Biochemist: How does a small protein cover a stretch of greasy helices while also accommodating the charged side chains scattered among them? That is the problem at this site on an RrF2 family transcriptional regulator from Thiofilum.

The target sequence: MTLSEHGWNAIMTMATLATHMGAEALRLKDIRAQVKVSRPYMERTLAKLRQAGLVEGIRGTGGGYYLSKPAHQITLAEIVTAAESPEPHAQWLDMQPTTVEQLVTQEIWREMDNKLHGLLASVTLGSLLRIEQRRPSYKPGLTARLIAKMFPPRLPETGMAY

The starting design, an 82-residue minibinder: KESKKERFLKKLKKRKSKFKELGLDEEDYKKIEEEGLKLVKKYEDAYDSGDDDDDKKFERFVDFLLAFLGNYEVVQKLIKKI

In silico complex, binder last:
Amino acid sequence: MTLSEHGWNAIMTMATLATHMGAEALRLKDIRAQVKVSRPYMERTLAKLRQAGLVEGIRGTGGGYYLSKPAHQITLAEIVTAAESPEPHAQWLDMQPTTVEQLVTQEIWREMDNKLHGLLASVTLGSLLRIEQRRPSYKPGLTARLIAKMFPPRLPETGMAY
Amino acid sequence: KESKKERFLKKLKKRKSKFKELGLDEEDYKKIEEEGLKLVKKYEDAYDSGDDDDDKKFERFVDFLLAFLGNYEVVQKLIKKI
């Protein structure tokens, strides 16, 4: 499991949808006001989230996006899995090892992937929102800004090529 | 030749300011160091069969490892506030 800028942007997108106070769908421009990415990028992110069954879309004037199920039923692991591309090392982890070095390296990355997945699976979007609500001076979207600072500038998405 | 442990610790030290910018404190840094050293040892034990390892492969492994451990500790810190 990889957690890159794509996964964090998807989490911020889902949090933006979940904090929307109305029953109506949230428009793309309003989502982009909170998640500062290009329109084509946001459209691709929302398409991935919809494909994973996390988001629904409404076409036409007055259309937009909303969560397909309650925030407390959506894990961070589901969001990240939907938004992240398969890692090159994920394919490598399924390959039959030919050396002891390959075997040990595969076990290291498998252990790390399991730890990150387990951690992200233990947190729901609803739990994340409770953090925001428990701090009355904490403005909506502040969690998204704090999360945005968590990204390293250059993640080695293919740096484990063998 | 510098040991894999020494090379890891050098790269970790260079990332300390980056981790601080992410909101990680000294305790979080110590956790990253401890976990990183365990995994570097595991890597080293696999590659010390007399093979002259490609130094670029180890450097890339450490770069990925430190990025991963940083992200993991940031997520843990976020969760602790729930």

Structural biologist: The binder lays its second and third helices against that surface, with the third supplying most of the nonpolar contact. Every structure here is modelled, and every effect on binding is predicted from those models rather than measured.

Biochemist: Each round changes the working design, the best one so far. Start with I79W, in the binder's third helix, where isoleucine rests against the target's L119 and V123.

Structural biologist: That is a predicted loss, and we keep the isoleucine. The model cannot place the changed binder with confidence, so there are no new contacts to read. The indole ring may be too bulky for this spot.

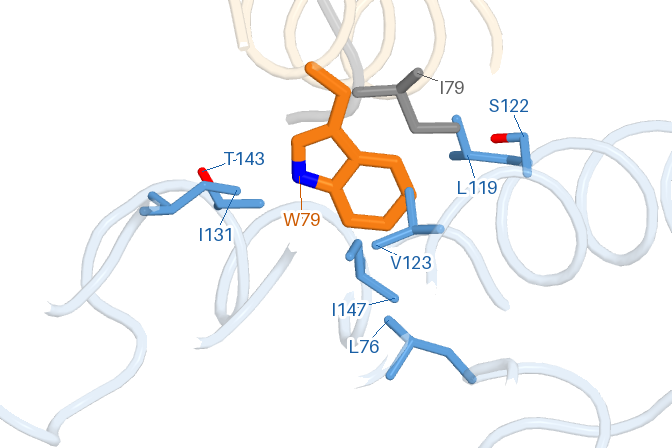
I79W beside target L119 and V123, with the old side chain gray, the new one orange and target residues blue. Only one of the repeated predictions is pictured each time, with dashes for its possible hydrogen bonds; the text follows the consensus of the predictions, so the two can differ.

Biochemist: What about L65Y? That leucine, also in the third helix, touches the target's M112.

Structural biologist: Computed binding goes down sharply, so the change is dropped. No reliable pose emerges. I suspect that a long aromatic side chain with a polar tip fits poorly where leucine meets the methionine.

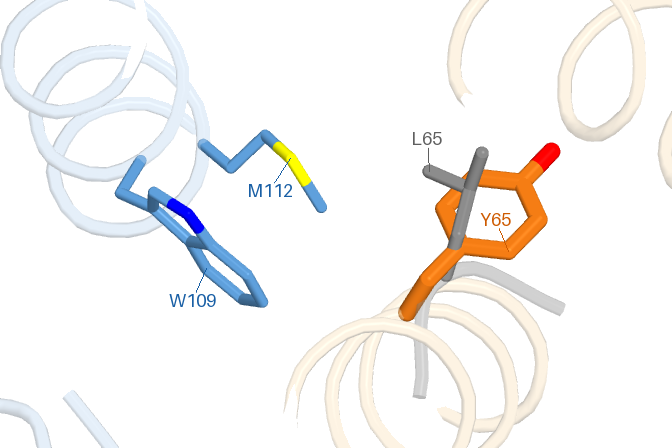
L65Y with target W109 and M112.

Biochemist: K18R is in the first helix, where the lysine has no lasting contact with the target.

Structural biologist: The prediction is essentially unchanged, and lysine stays. Arginine finds no steady partner either, though binder L78 loses touch with target I147. Exchanging positive charges away from the interface probably matters little.

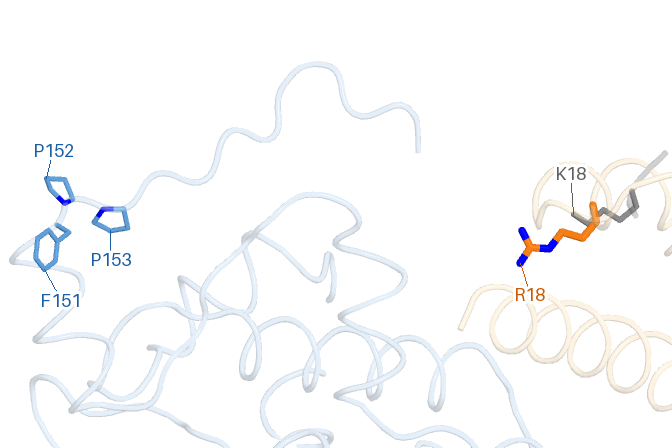
K18R with target F151, P152 and P153.

Biochemist: How does L65P fare, replacing the leucine that lies against target M112?

Structural biologist: It is less likely to bind, by the model, though the drop is smaller than with tyrosine. Again the pose is uncertain. Proline lacks a backbone amide hydrogen and may distort the helix. Both results suggest that leucine's shape suits this position, and it stays.

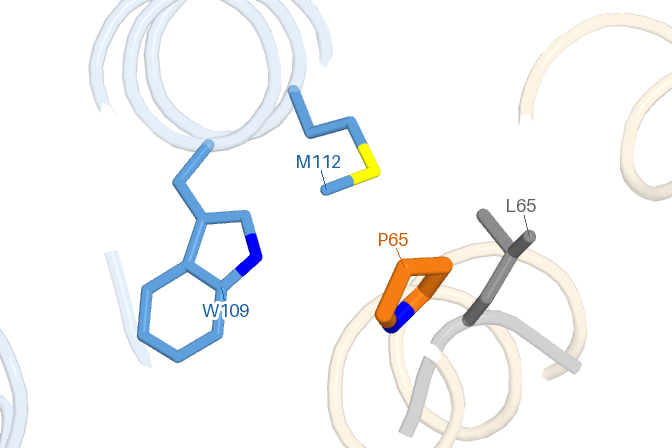
L65P with target W109 and M112.

Biochemist: V74E puts a charge in the third helix, where valine touches the target's M150.

Structural biologist: Computed binding goes down, so valine remains. The glutamate makes no stable contact, and the binder shifts. Its Y43 gains target V104, but its L22, L39 and K42 lose target M150, M112 and I108, respectively. Trading a nonpolar contact for an unpaired charge is the likely cost.

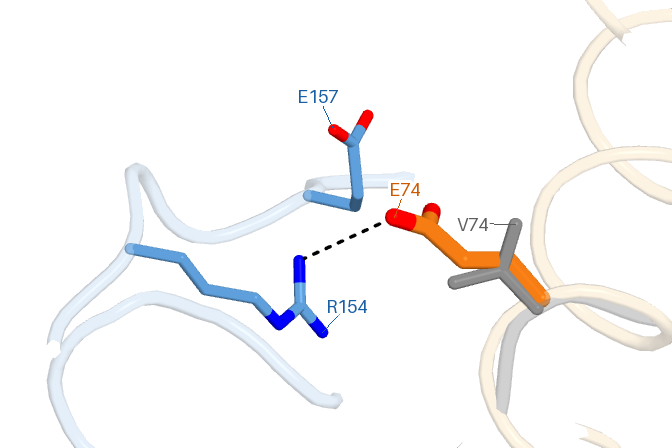
V74E with target R154 and E157, the old binder laid onto the new pose.

Biochemist: And F64I? This third-helix phenylalanine sits against the target's H89, W109 and M160.

Structural biologist: A predicted gain, and it enters the working design. Of those three partners, isoleucine keeps only W109. The pose shifts, and binder V74 and L78 lose target M150 and I147. The lost contacts don't explain an improvement, but perhaps a smaller side chain lets the helix settle more comfortably.

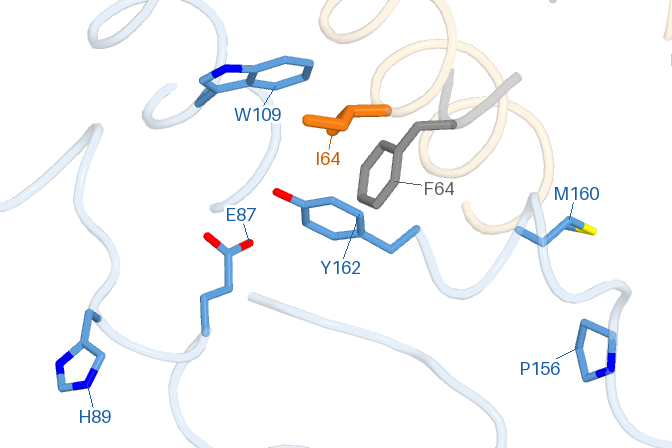
F64I with target H89, W109 and M160.

Biochemist: E21K reverses a charge in the first helix, at a glutamate with no regular partner on the target.

Structural biologist: Computed binding holds level, and we keep glutamate. The lysine doesn't engage the target either, which is probably why the sign of the charge makes so little difference.

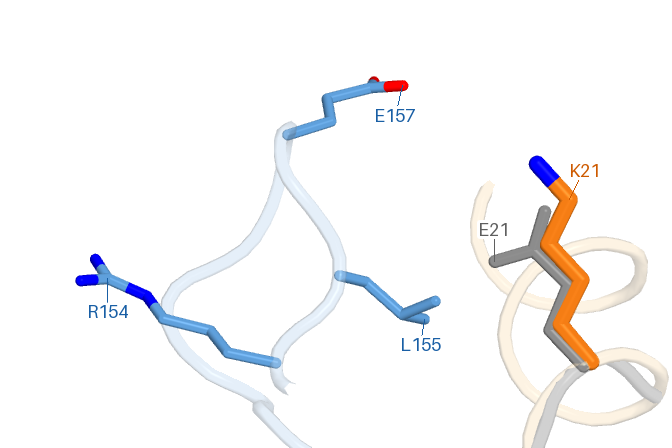
E21K with target R154, L155 and E157.

Biochemist: What does F61L do? The ring, in the third helix, lies against the target's I108 and W109.

Structural biologist: The model makes that binder less likely to bind, so phenylalanine stays. Leucine only grazes target T105, and binder K42 comes away from target V104 and I108. The broad ring seems to span a space that leucine cannot fill, and it may help seat the second helix too.

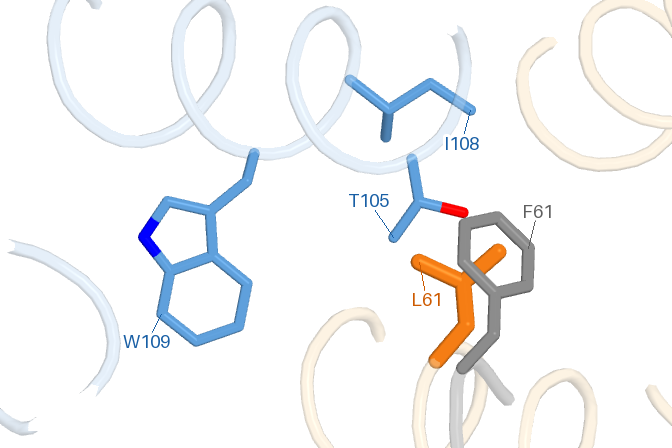
F61L with target T105, I108 and W109.

Biochemist: K18Y offers an aromatic ring in place of that unpartnered first-helix lysine.

Structural biologist: There is no appreciable predicted gain or loss, and it is set aside. Like lysine and arginine, tyrosine forms no persistent contact. This position appears to contribute little to the interface.

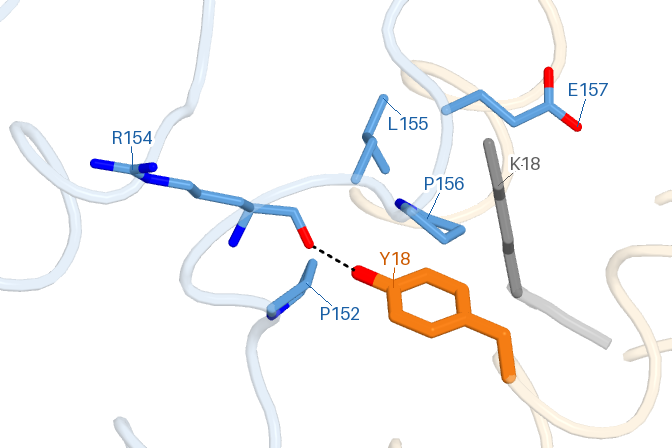
K18Y with target P152, R154 and L155.

Biochemist: Take L78M, toward the end of the third helix, where leucine touches the target's L128.

Structural biologist: It is about as likely to bind as before, by the model, so leucine is retained. Methionine keeps L128 and also reaches target W8. Either nonpolar side chain seems adequate, and the added contact brings no evident benefit.

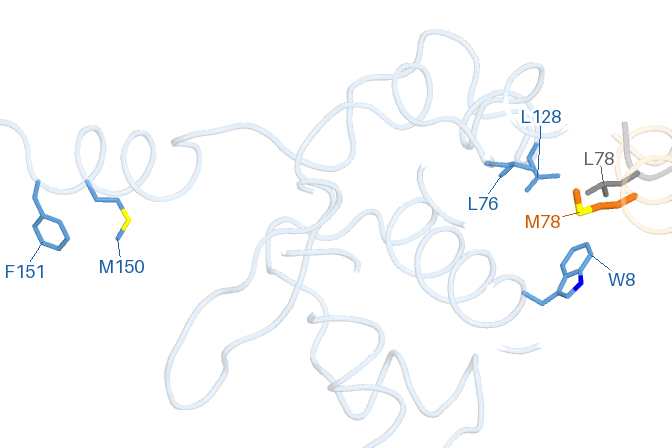
L78M with target W8 and L128.

Biochemist: Now I64W, replacing the isoleucine that rests on target W109.

Structural biologist: That brings a predicted loss, and isoleucine stays. Tryptophan reaches target H89, W109 and M112, but binder F68 loses target D113 and binder L78 loses target L128. Both aromatics at this position touch more than isoleucine does and fare worse, so I infer that bulk here compromises the fit elsewhere.

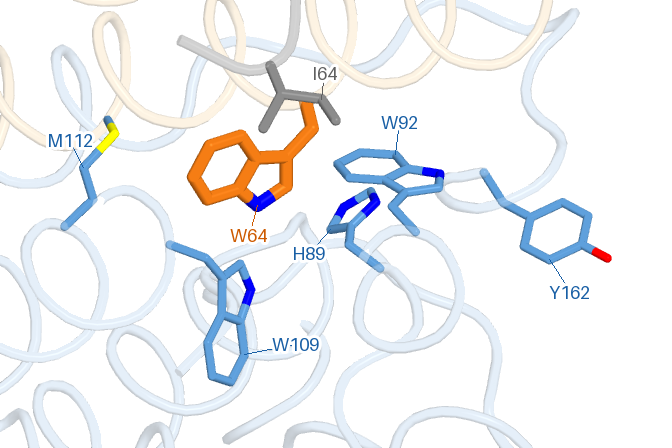
I64W with target H89, W109 and M112.

Biochemist: Y47Q is in the loop after the second helix. The tyrosine leans on the target's E101.

Structural biologist: Computed binding goes up, and we carry the change forward. Glutamine still touches E101, and binder K57 now forms a salt bridge with that glutamate, although binder L39 loses target M112. A slimmer polar neighbour may give the lysine access to the carboxylate.

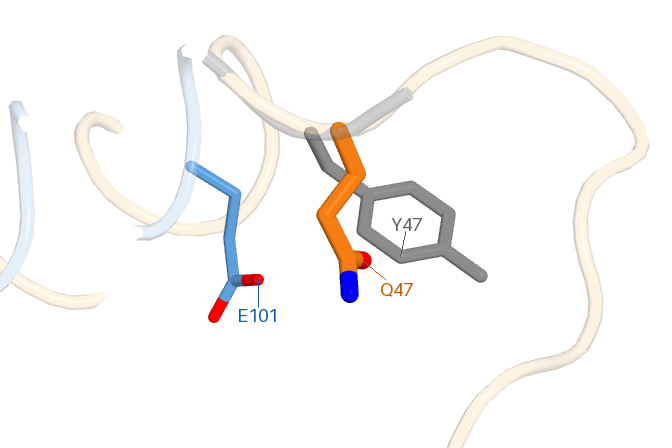
Y47Q with target E101.

Biochemist: What happens with Y72I, in the third helix? This tyrosine lies against the target's K115 and L119.

Structural biologist: The binder becomes more likely to bind, by the model, and this joins the working design. Isoleucine keeps both partners and adds target L116. Binder L39 regains target M112, while binder L65 and F68 both pick up target W109. A compact hydrophobic side chain plausibly fits among the leucines and lets the helices sit more snugly.

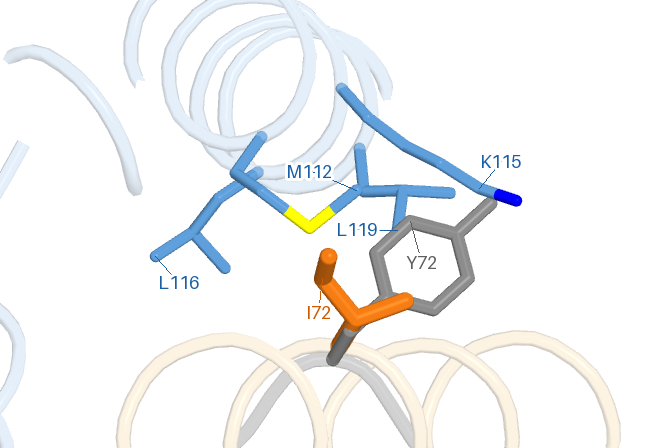
Y72I with target K115, L116 and L119.

Biochemist: L22R changes a first-helix leucine that by now touches the target's F151.

Structural biologist: Computed binding hardly moves, and leucine is kept. Arginine has no steady partner, and binder L39 slips off target M112. Those losses don't show in the outcome, so the leucine's contact with the target loop is probably peripheral.

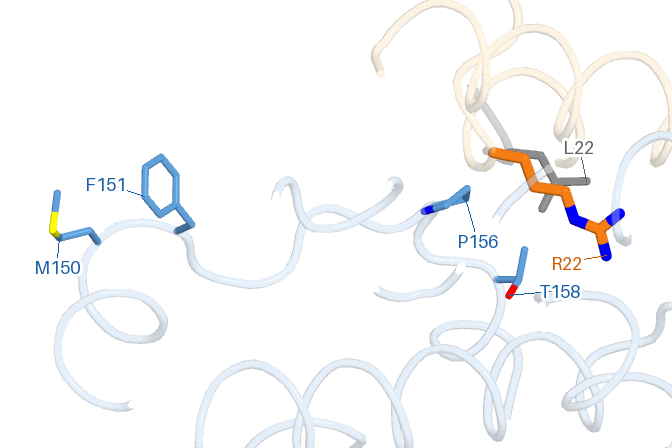
L22R with target M150 and F151.

Biochemist: How about K81R? At the end of the third helix, that lysine sits near another positive charge, the target's K149.

Structural biologist: The predicted effect is negligible, so lysine stays. Residue 81 now makes a hydrogen bond involving backbone with target R130, and binder I82 trades target I131 for L128. The positive charge is preserved, and the rearrangement may simply be an even exchange.

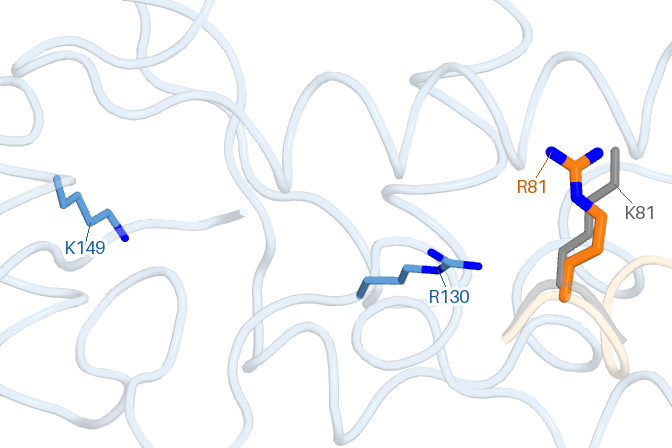
K81R with target R130 and K149.

Biochemist: And I82L, at the binder's C-terminus, where isoleucine touches the target's V123, S127 and I131?

Structural biologist: Computed binding stays about where it is, and the change is not adopted. Leucine keeps all three partners and adds target L128, plus a hydrogen bond involving backbone with target R134. A chain end may be mobile enough for such extras to count for little.

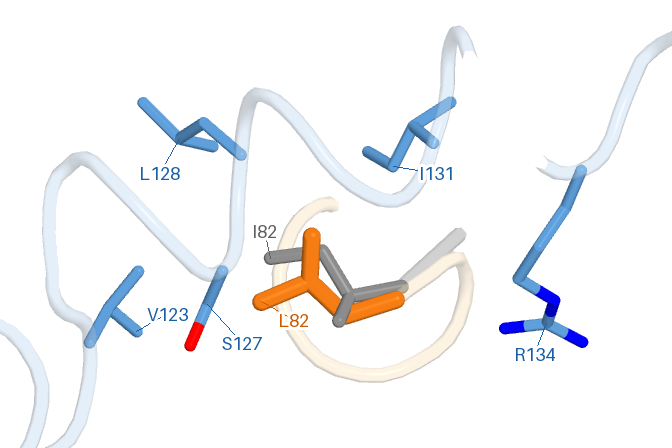
I82L with target V123, S127, L128, I131 and R134.

Biochemist: Which design comes out best overall?

Structural biologist: The one carrying Y47Q/F64I/Y72I. It shows a large predicted gain over the start, and its interface is modelled with confidence. Each of these changes replaces an aromatic ring with something smaller.

Its sequence: KESKKERFLKKLKKRKSKFKELGLDEEDYKKIEEEGLKLVKKYEDAQDSGDDDDDKKFERFVDILLAFLGNIEVVQKLIKKI

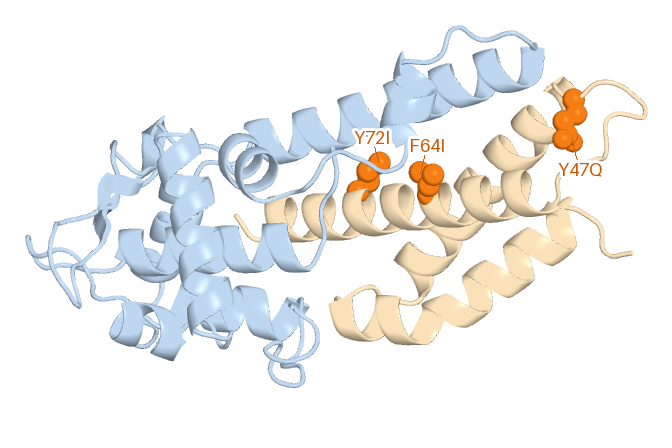
The final complex, with the target pale blue, the binder pale orange and the side chains that differ from the start as orange spheres.

Biochemist: So what does this target want from a binder?

Structural biologist: The predictions favor a closely fitted hydrophobic face on the third helix. Around target I108 and W109, that means the aromatic ring of binder F61, with the more compact I64 and L65 alongside. Binder I72 suits target L116 and L119, V74 supplies a small nonpolar contact with target W8, and I79 meets target L119 and V123. Binder F68 and V75 also lie in this face, and N71 hydrogen-bonds to the backbone of target L3, but those three are untested.

Around target E101, the model favors polar company: glutamine at binder position 47, with the binder's K57 providing the opposite charge. Binder positions 18, 21, 22, 78, 81 and 82 tolerate the changes tried, without a predicted gain.

On the binder, the predictions argue against tryptophan at 79, the aromatics tried at 64, tyrosine or proline at 65, glutamate at 74 and shrinking 61 to leucine. They favor matching each side chain to its space over simply adding contacts.